Interviewer: The target is a bacterial dienelactone hydrolase family protein: MHSEDIEYFIEGVRYLGHLAVPDGTDARPAVLVCHEGPGLTGHPKARARRLADELGYLAFALDYYGDGVPPPIDEMPALLGALRDDPTTTRQRAFAGLDVLLAHPRADRGRVGVIGYCFGGTMALELGRAGAAVQAIVGFHSGLANPSPGDEVRITGKVLVCIGVDDPIIPPSQRATFEEEMNAAGVDWQMILYSGAGHSFTNKSMDGSRPGFVYHEPSDRRSWQAMVNLFDEVFG

The starting nanobody is: QVQLQESGGGLVQPGGSLRLSCAASGDVLSIFAMGWYRQSPGKQRELVATIIGGLITMHVYSVKGRFTISRENAKNAWYLQMNSLKPEDTGVYYCHALTFSNRNSWGQGTQVTVSS

Folding the sequences together gives this model.
């Protein structure tokens, strides 16, 4: 496995993603990774490398803020809010990341997944709602709300969402609304609820200093395995 | 099928410039990404620069600020302008096209040698 940062430009604006390439020369399943609110930091990059190293997938972690620079902590809530309120921009940045991944000579366009952490999973769901040709969508502790509820939901792939029972930003009513949306659209979906897990349960840097935001090892391990099981099914 | 023909390679002194050209023929409307790769002696073929979907460009970090990819749709052609050339840029340069059906097309390669 080798990895590198990849500079890309969307209409002249600079982004800096992270590519992880498995050993060998053959075409591989390709997985897009969408980072959490703090930006494309060590955690999402390590997850992309883990996909390549443990599973043999070509992985690309996009940069939805731009310029490869994590936002200042005091600016992050406004930047996330702007993206949440602008599904057109959110989708544009997700599709750009997908295009970069699929332009790689080893990418197999027939075996494509997208995963995301926190808002990154919300972005992954938006990519699917927009009709992207992806076979699997996995969200880890991600907001589920559809910002465009009147629009046709065009998901053709399988959906897995992994949610902590104690997540303060994803209440049971949001889970119920998501179930209604997925069923109405005929989507093949799963939701797994992890007792004892809050928000960002996959991120080892979360120490609980912010209530409800803490790493939870059992849920991290189990949700990763759930993703692996789904990918094994859809990539064949 | 997409067929690719490169031109523009050669011998140049460090600090010099070259412009590579790639002409595409055949099923040119099927092209999703168009670009340039290079292979240095004893190394694997690596990305240099690419245009994806007409809107997104990429380069390897080592050519940042020195190489520019461009396209000319009327001629089904794309170009690599290489400035401030270094001995490390020496290698065989291949134009590359990737189709929407996941097929790779490669040119024959053109030698670029940067030597004093």
């Amino acid at each position: 496995m080798h990895s590198e940062d990849i500079e890309y430009f969307i209409e002249g604006v600079r982004y800096l993603g992270h590519l992880a390439v498995p050993d060998g020369t053959d075409a591989r399943p390709a997985v897009l990774v969408c980072h959490e609110g703090p930006g494309l930091t060590g955690h999402p990059k390590a997850r992309a490398r883990r996909l390549a190293d443990e599973l043999g997938y070509l992985a690309f972690a996009l940069d939805y803020y731009g310029d490869g620079v994590p936002p200042p902590i005091d600016e992050m809530p406004a930047l996330l809010g702007a993206l949440r309120d602008d599904p057109t921009t959110t989708r544009q940045r997700a599709f750009a990341g997908l295009d970069v991944l699929l332009a790689h000579p080893r990418a197999d366009r027939g075996r494509v997944g997208v995963i995301g952490y926190c808002f990154g999973g919300t972005m992954a769901l938006e990519l699917g709602r927009a009709g992207a040709a992806v076979q699997a969508i996995v969200g880890f502790h991600s907001g589920l709300a559809n910002p465009s509820p009147g629009d046709e939901v065009r998901i053709t792939g399988k959906v897995l969402v992994c949610i902590g029972v104690d997540d303060p930003i994803i209440p049971p009513s949001q889970r119920a609304t998501f179930e209604e949306e997925m069923n109405a659209a005929g989507v093949d979906w799963q939701m797994i609820l992890y007792s004892g897990a809050g928000h960002s349960f996959t991120n080892k840097s979360m120490d609980g200093s912010r209530p409800g935001f803490v790493y939870h090892e059992p849920s991290d391990r189990r949700s990763w395995q759930a993703m692996v099981n789904l990918f094994d099914e859809v990539f064949g | 099928q997409v067929q690719l023909q490169e031109s523009g390679g050669g011998l140049v002194q460090p600090g010099g410039s070259l412009r590579l050209s790639c002409a595409a023929s055949g099923d040119v409307l099927s092209i999703f990404a168009m670009g340039w790769y290079r292979q240095s002696p004893g190394k694997q073929r690596e990305l240099v620069a690419t245009i994806i979907g007409g809107l997104i460009t990429m380069h390897v970090y080592s050519v940042k600020g020195r190489f520019t990819i461009s396209r000319e749709n009327a001629k089904n052609a794309w170009y690599l302008q290489m400035n401030s050339l270094k001995p490390e840029d020496t290698g065989v340069y291949y134009c590359h096209a990737l189709t929407f059906s996941n097929r790779n097309s490669w040119g024959q390669g053109t030698q670029v040698t940067v030597s004093s």

Designer: All structures and outcomes here are computed, not measured in experiments.

Interviewer: Numbering sequentially along each chain, the first trial swaps the binder's A to L at position 33. What happens?

Designer: A33 only grazes the target's A103. With leucine, predicted binding is weaker. No reliable pose emerges, though there may be too little room for a larger side chain.

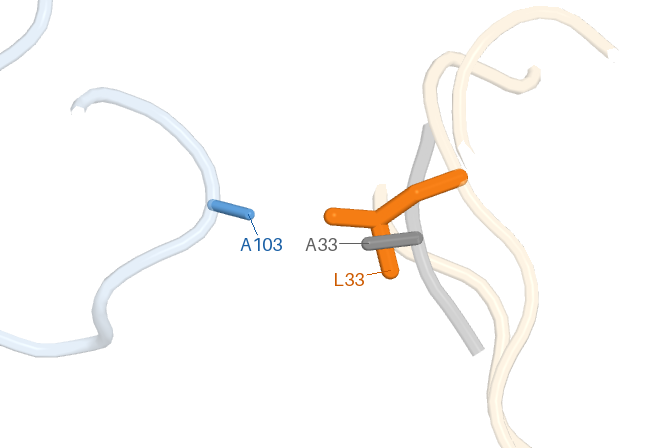
A to L at position 33 near target A103, with the old side chain gray, the new one orange and the target blue. Dashes in these pictures mark polar contacts in a single prediction; a bond that most other predictions lack is treated as absent in the text.

Interviewer: What about I to V at position 52, F to M at 100 and N to L at 104?

Designer: I52 rests against the target's D99, V100 and A103, while binder F100 brushes target R109 and N104 meets target P105. The combination is computed to be unfavorable. The binder's placement is uncertain, and no single swap can be blamed.

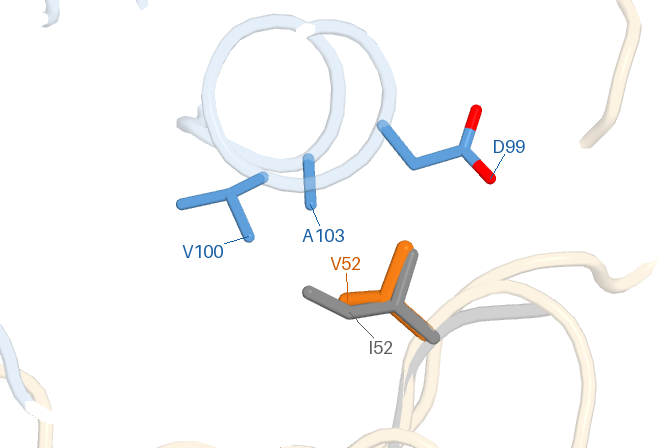
I to V at position 52, overlaid on the earlier pose, with target D99, V100 and A103.

Interviewer: And L to F at position 98?

Designer: L98 touches A103 on a target helix. The predicted effect is negative, with no dependable structure to explain why.

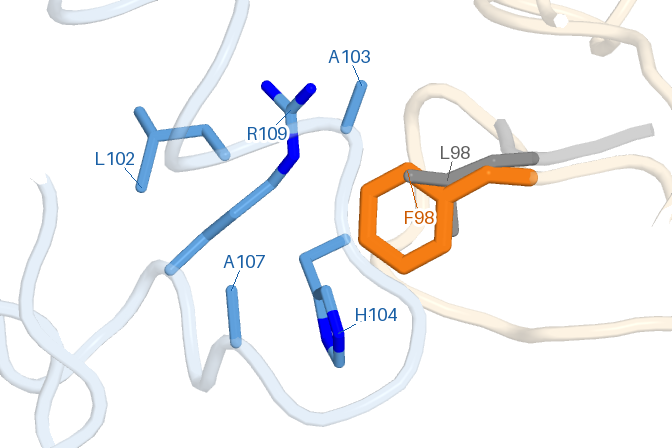
L to F at position 98, with target L102, A103, H104, A107 and R109.

Interviewer: How about I to Y at position 52, I to V at 56 and H to I at 96?

Designer: I52 lies on that same helix, I56 spans the target's Y8, A96 and D99, and H96 skims target P105. The calculation disfavors this set. Its contacts are unresolved and the swaps' effects inseparable.

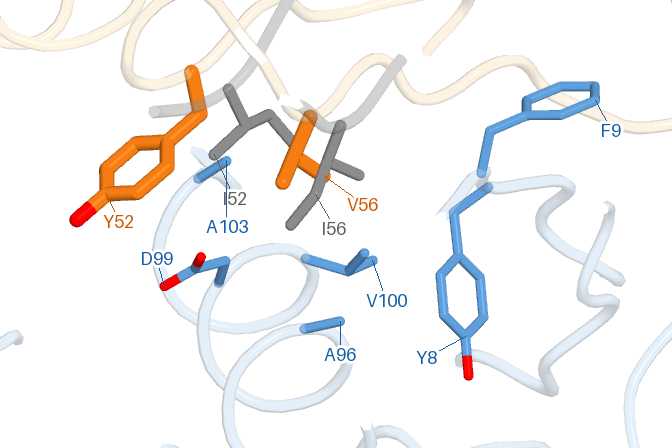
I to V at position 56 and I to Y at 52, with target Y8, F9, A96, D99, V100 and A103.

Interviewer: What does I to W at position 56 do alone?

Designer: I56 sits between the target's strand at Y8 and its helix at A96 and D99. Tryptophan weakens predicted binding. The pose is unsettled, but the double ring may be too bulky there.

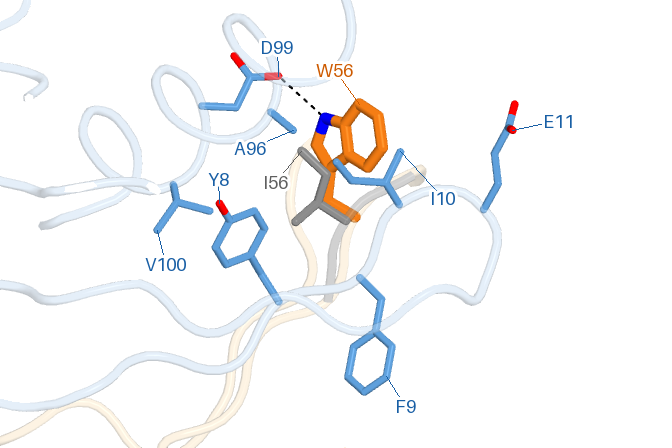
I to W at position 56, with target Y8, F9, I10, E11, A96, D99 and V100.

Interviewer: And I to N at position 56?

Designer: Replacing that same isoleucine with asparagine is computed to be unfavorable. No trustworthy pose results; a polar amide probably suits this largely nonpolar spot poorly.

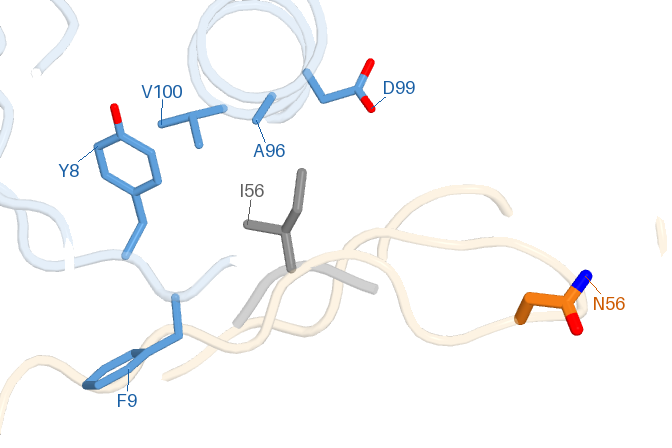
I to N at position 56, overlaid on the earlier pose, with target Y8, F9, A96, D99 and V100.

Interviewer: What comes of L to F at position 55, I to A at 56 and F to Y at 100?

Designer: L55 lightly touches the target's F9, I10 and E11, I56 bridges strand and helix, and F100 grazes target R109. Predicted binding is weaker, and the new contacts are unknown. Alanine might leave a gap, but this trial doesn't isolate it. The starting design remains the running best.

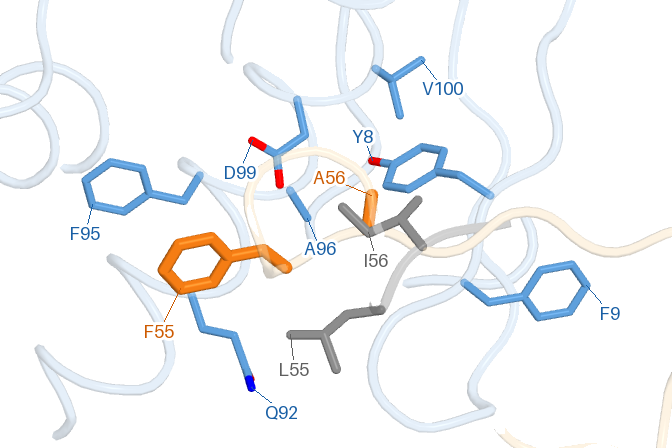
I to A at position 56 and L to F at 55, with target Y8, F9, Q92, F95, A96, D99 and V100.

Interviewer: How about L to G at position 55, T to Y at 57 and L to F at 98?

Designer: L55 skims the target around F9, T57 makes a backbone hydrogen bond with F9, and L98 meets target A103. Predicted binding is stronger, so all three swaps enter the running best.

G55 still brushes F9, while Y57 keeps the backbone bond and also leans against that residue. F98 reaches the target's A103, H104, P105 and A107. Binder N102 gains a hydrogen bond to target D108, and I56 loses target Y8. Added aromatic contact may help, but F98 alone is disfavored in the starting design, so the gain appears to need one or both of its companions.

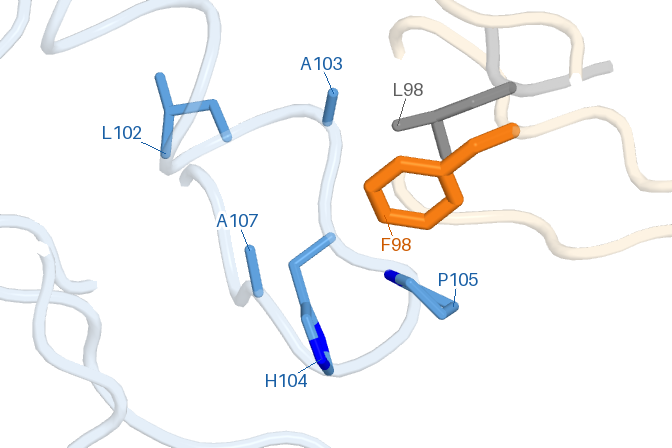
L to F at position 98, with target L102, A103, H104, P105 and A107.

Interviewer: From there, what does I to L at position 56 do?

Designer: I56 now touches the target's A96 and D99. The predicted effect is strongly negative, with no credible pose. Leucine matches isoleucine in size, which suggests that where the side chain branches matters.

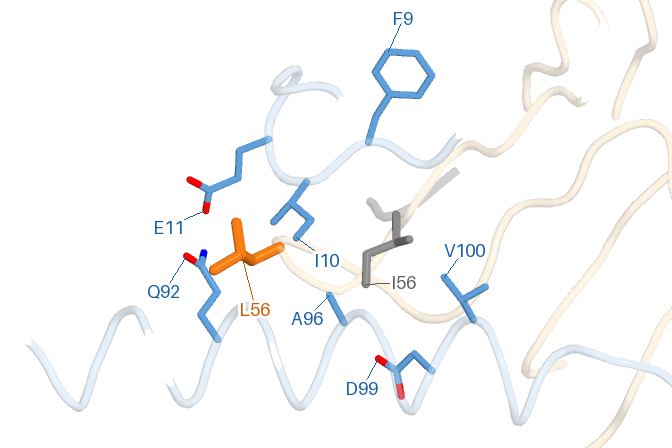
I to L at position 56, overlaid on the earlier pose, with target F9, I10, E11, Q92, A96, D99 and V100.

Interviewer: And L to G at position 29, G to R at 54 and N to Q at 104?

Designer: L29 and G54 have no lasting target contact. N104 lies against target P105 and hydrogen-bonds to its backbone. The calculation favors this set, which becomes the running best.

Q104 keeps both interactions, and G29 and R54 find no steady partner. Binder Q44 gains a hydrogen bond to target G24's backbone, V60 meets target E4, and F98 trades target H104 for R109. Binder F32 and A33 lose the target's L102 and A103, respectively. The binder may settle differently, but the contacts don't single out a cause.

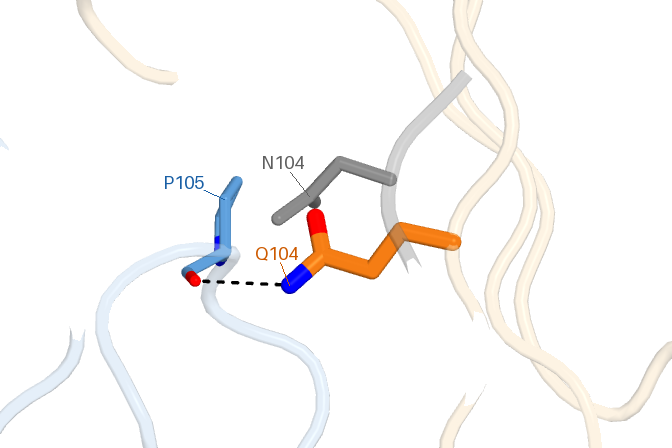
N to Q at position 104, with target P105.

Interviewer: What about F to G at position 32?

Designer: F32 now rests on the target's R109. The predicted effect is positive, and the swap is kept. Glycine makes no persistent contact, so contacts don't explain the gain; removing the ring may let the loop relax.

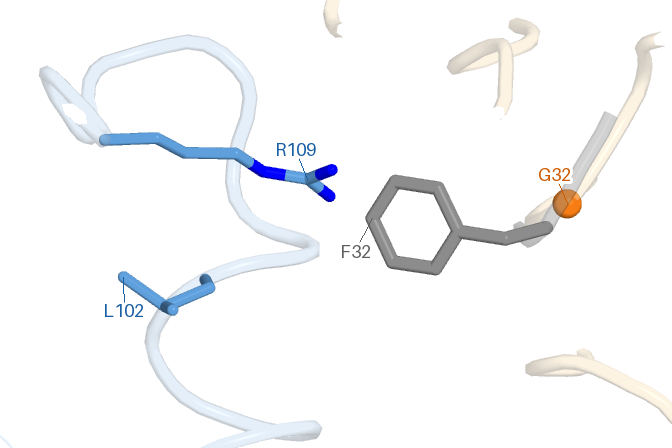
F to G at position 32, with target L102 and R109.

Interviewer: How does I to L at position 56 fare in this background?

Designer: I56 still contacts the target's A96 and D99. Predicted binding is much weaker. Leucine keeps D99 but exchanges A96 for target Y8, while binder I52 loses target V100. Its different branching seems to disturb the fit along the helix, and isoleucine stays.

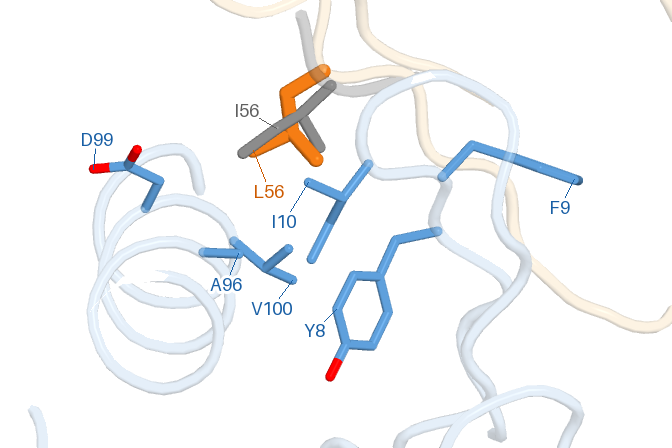
I to L at position 56, with target Y8, F9, I10, A96, D99 and V100.

Interviewer: And F to I at position 98?

Designer: F98 touches the target's A103, P105 and R109. Predicted binding is essentially unchanged, so the running best keeps phenylalanine. Isoleucine reaches only A103, suggesting that the ring's extra contacts add little here.

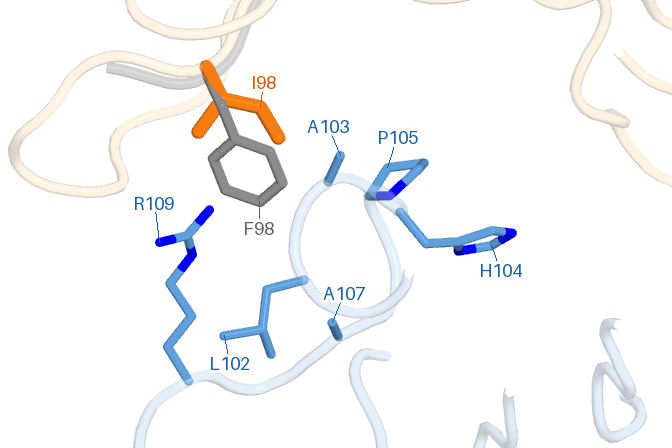
F to I at position 98, with target L102, A103, H104, P105, A107 and R109.

Interviewer: What happens with M to A at position 58?

Designer: M58 lies against the target's I6, Y8 and V100. The swap is computed to be favorable and carries forward. Alanine retains only Y8, but binder G55 gains a backbone hydrogen bond with target E11, and Y57 regains close contact with target F9. A smaller side chain may let the binder's strand pair more closely with the target's.

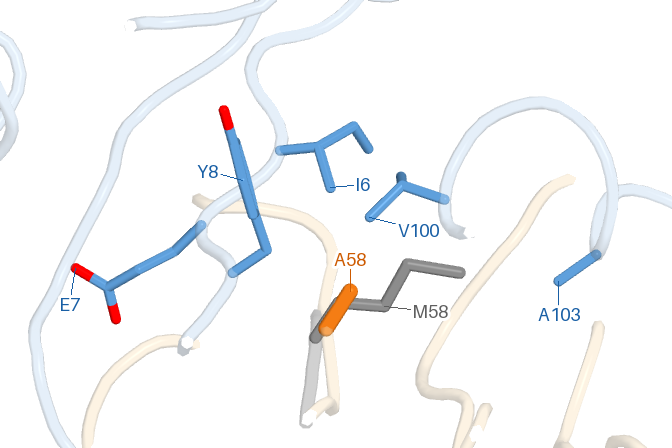
M to A at position 58, with target I6, E7, Y8, V100 and A103.

Interviewer: How about Y to M at position 57, F to Y at 98 and Q to I at 104?

Designer: Y57 touches target F9 and pairs with its backbone, F98 meets target A103 and R109, and Q104 contacts and hydrogen-bonds to target P105. The calculation strongly disfavors the set, and no reliable pose emerges. Isoleucine cannot make glutamine's side-chain hydrogen bond, though any of the swaps could be responsible.

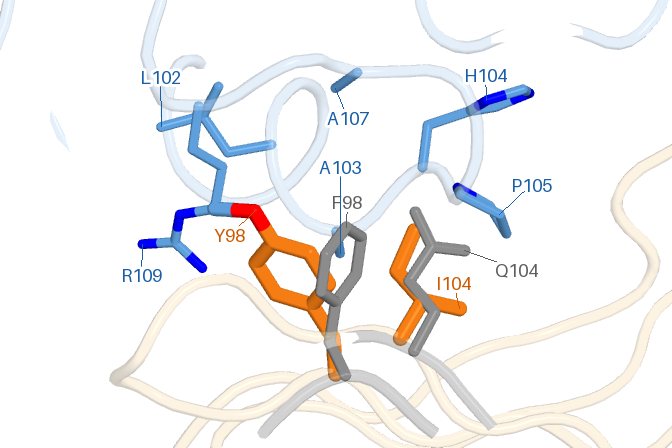
F to Y at position 98 and Q to I at 104, with target L102, A103, H104, P105, A107 and R109.

Interviewer: Which design is best overall?

Designer: The one carrying G29, G32, R54, G55, Y57, A58, F98 and Q104. Its predicted binding is far stronger than the starting design's, and its interface is modelled with confidence.

Its sequence is: QVQLQESGGGLVQPGGSLRLSCAASGDVGSIGAMGWYRQSPGKQRELVATIIGRGIYAHVYSVKGRFTISRENAKNAWYLQMNSLKPEDTGVYYCHAFTFSNRQSWGQGTQVTVSS

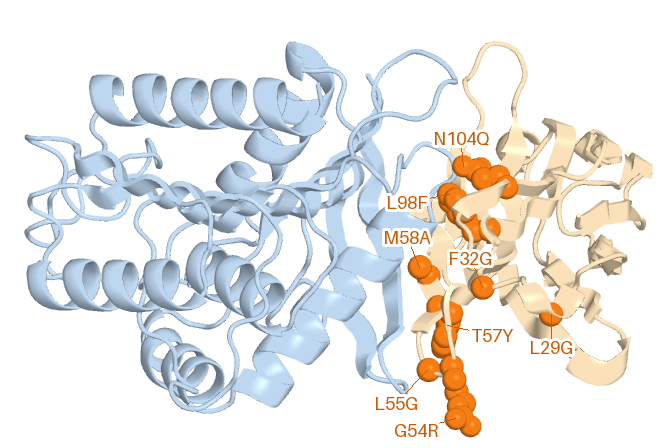
The final complex, with the target pale blue, the binder pale orange and side chains that differ from the start as orange spheres.

Interviewer: What does this target want from a binder?

Designer: The predictions favor backbone pairing along the target's strand and adjoining loop: binder G55, Y57, H59 and Y61 bond with target E11, F9, E7 and D5, respectively. Small alanine is preferred over methionine at binder position 58, and binder K64 forms a salt bridge with E7.

Against the target's helix, they favor nonpolar side chains: isoleucine at 52 and especially 56, and phenylalanine or isoleucine at 98. Target P105 is surrounded by binder Y37, H96 and W106, with an amide at 104 bonding to its backbone, while binder N102 bonds to target R109. The preferences at 52, 57 and 104 are less certain, since those positions change only in combinations.

The predictions argue against leucine at binder position 33, keeping the ring at 32, and replacing I56, even with leucine.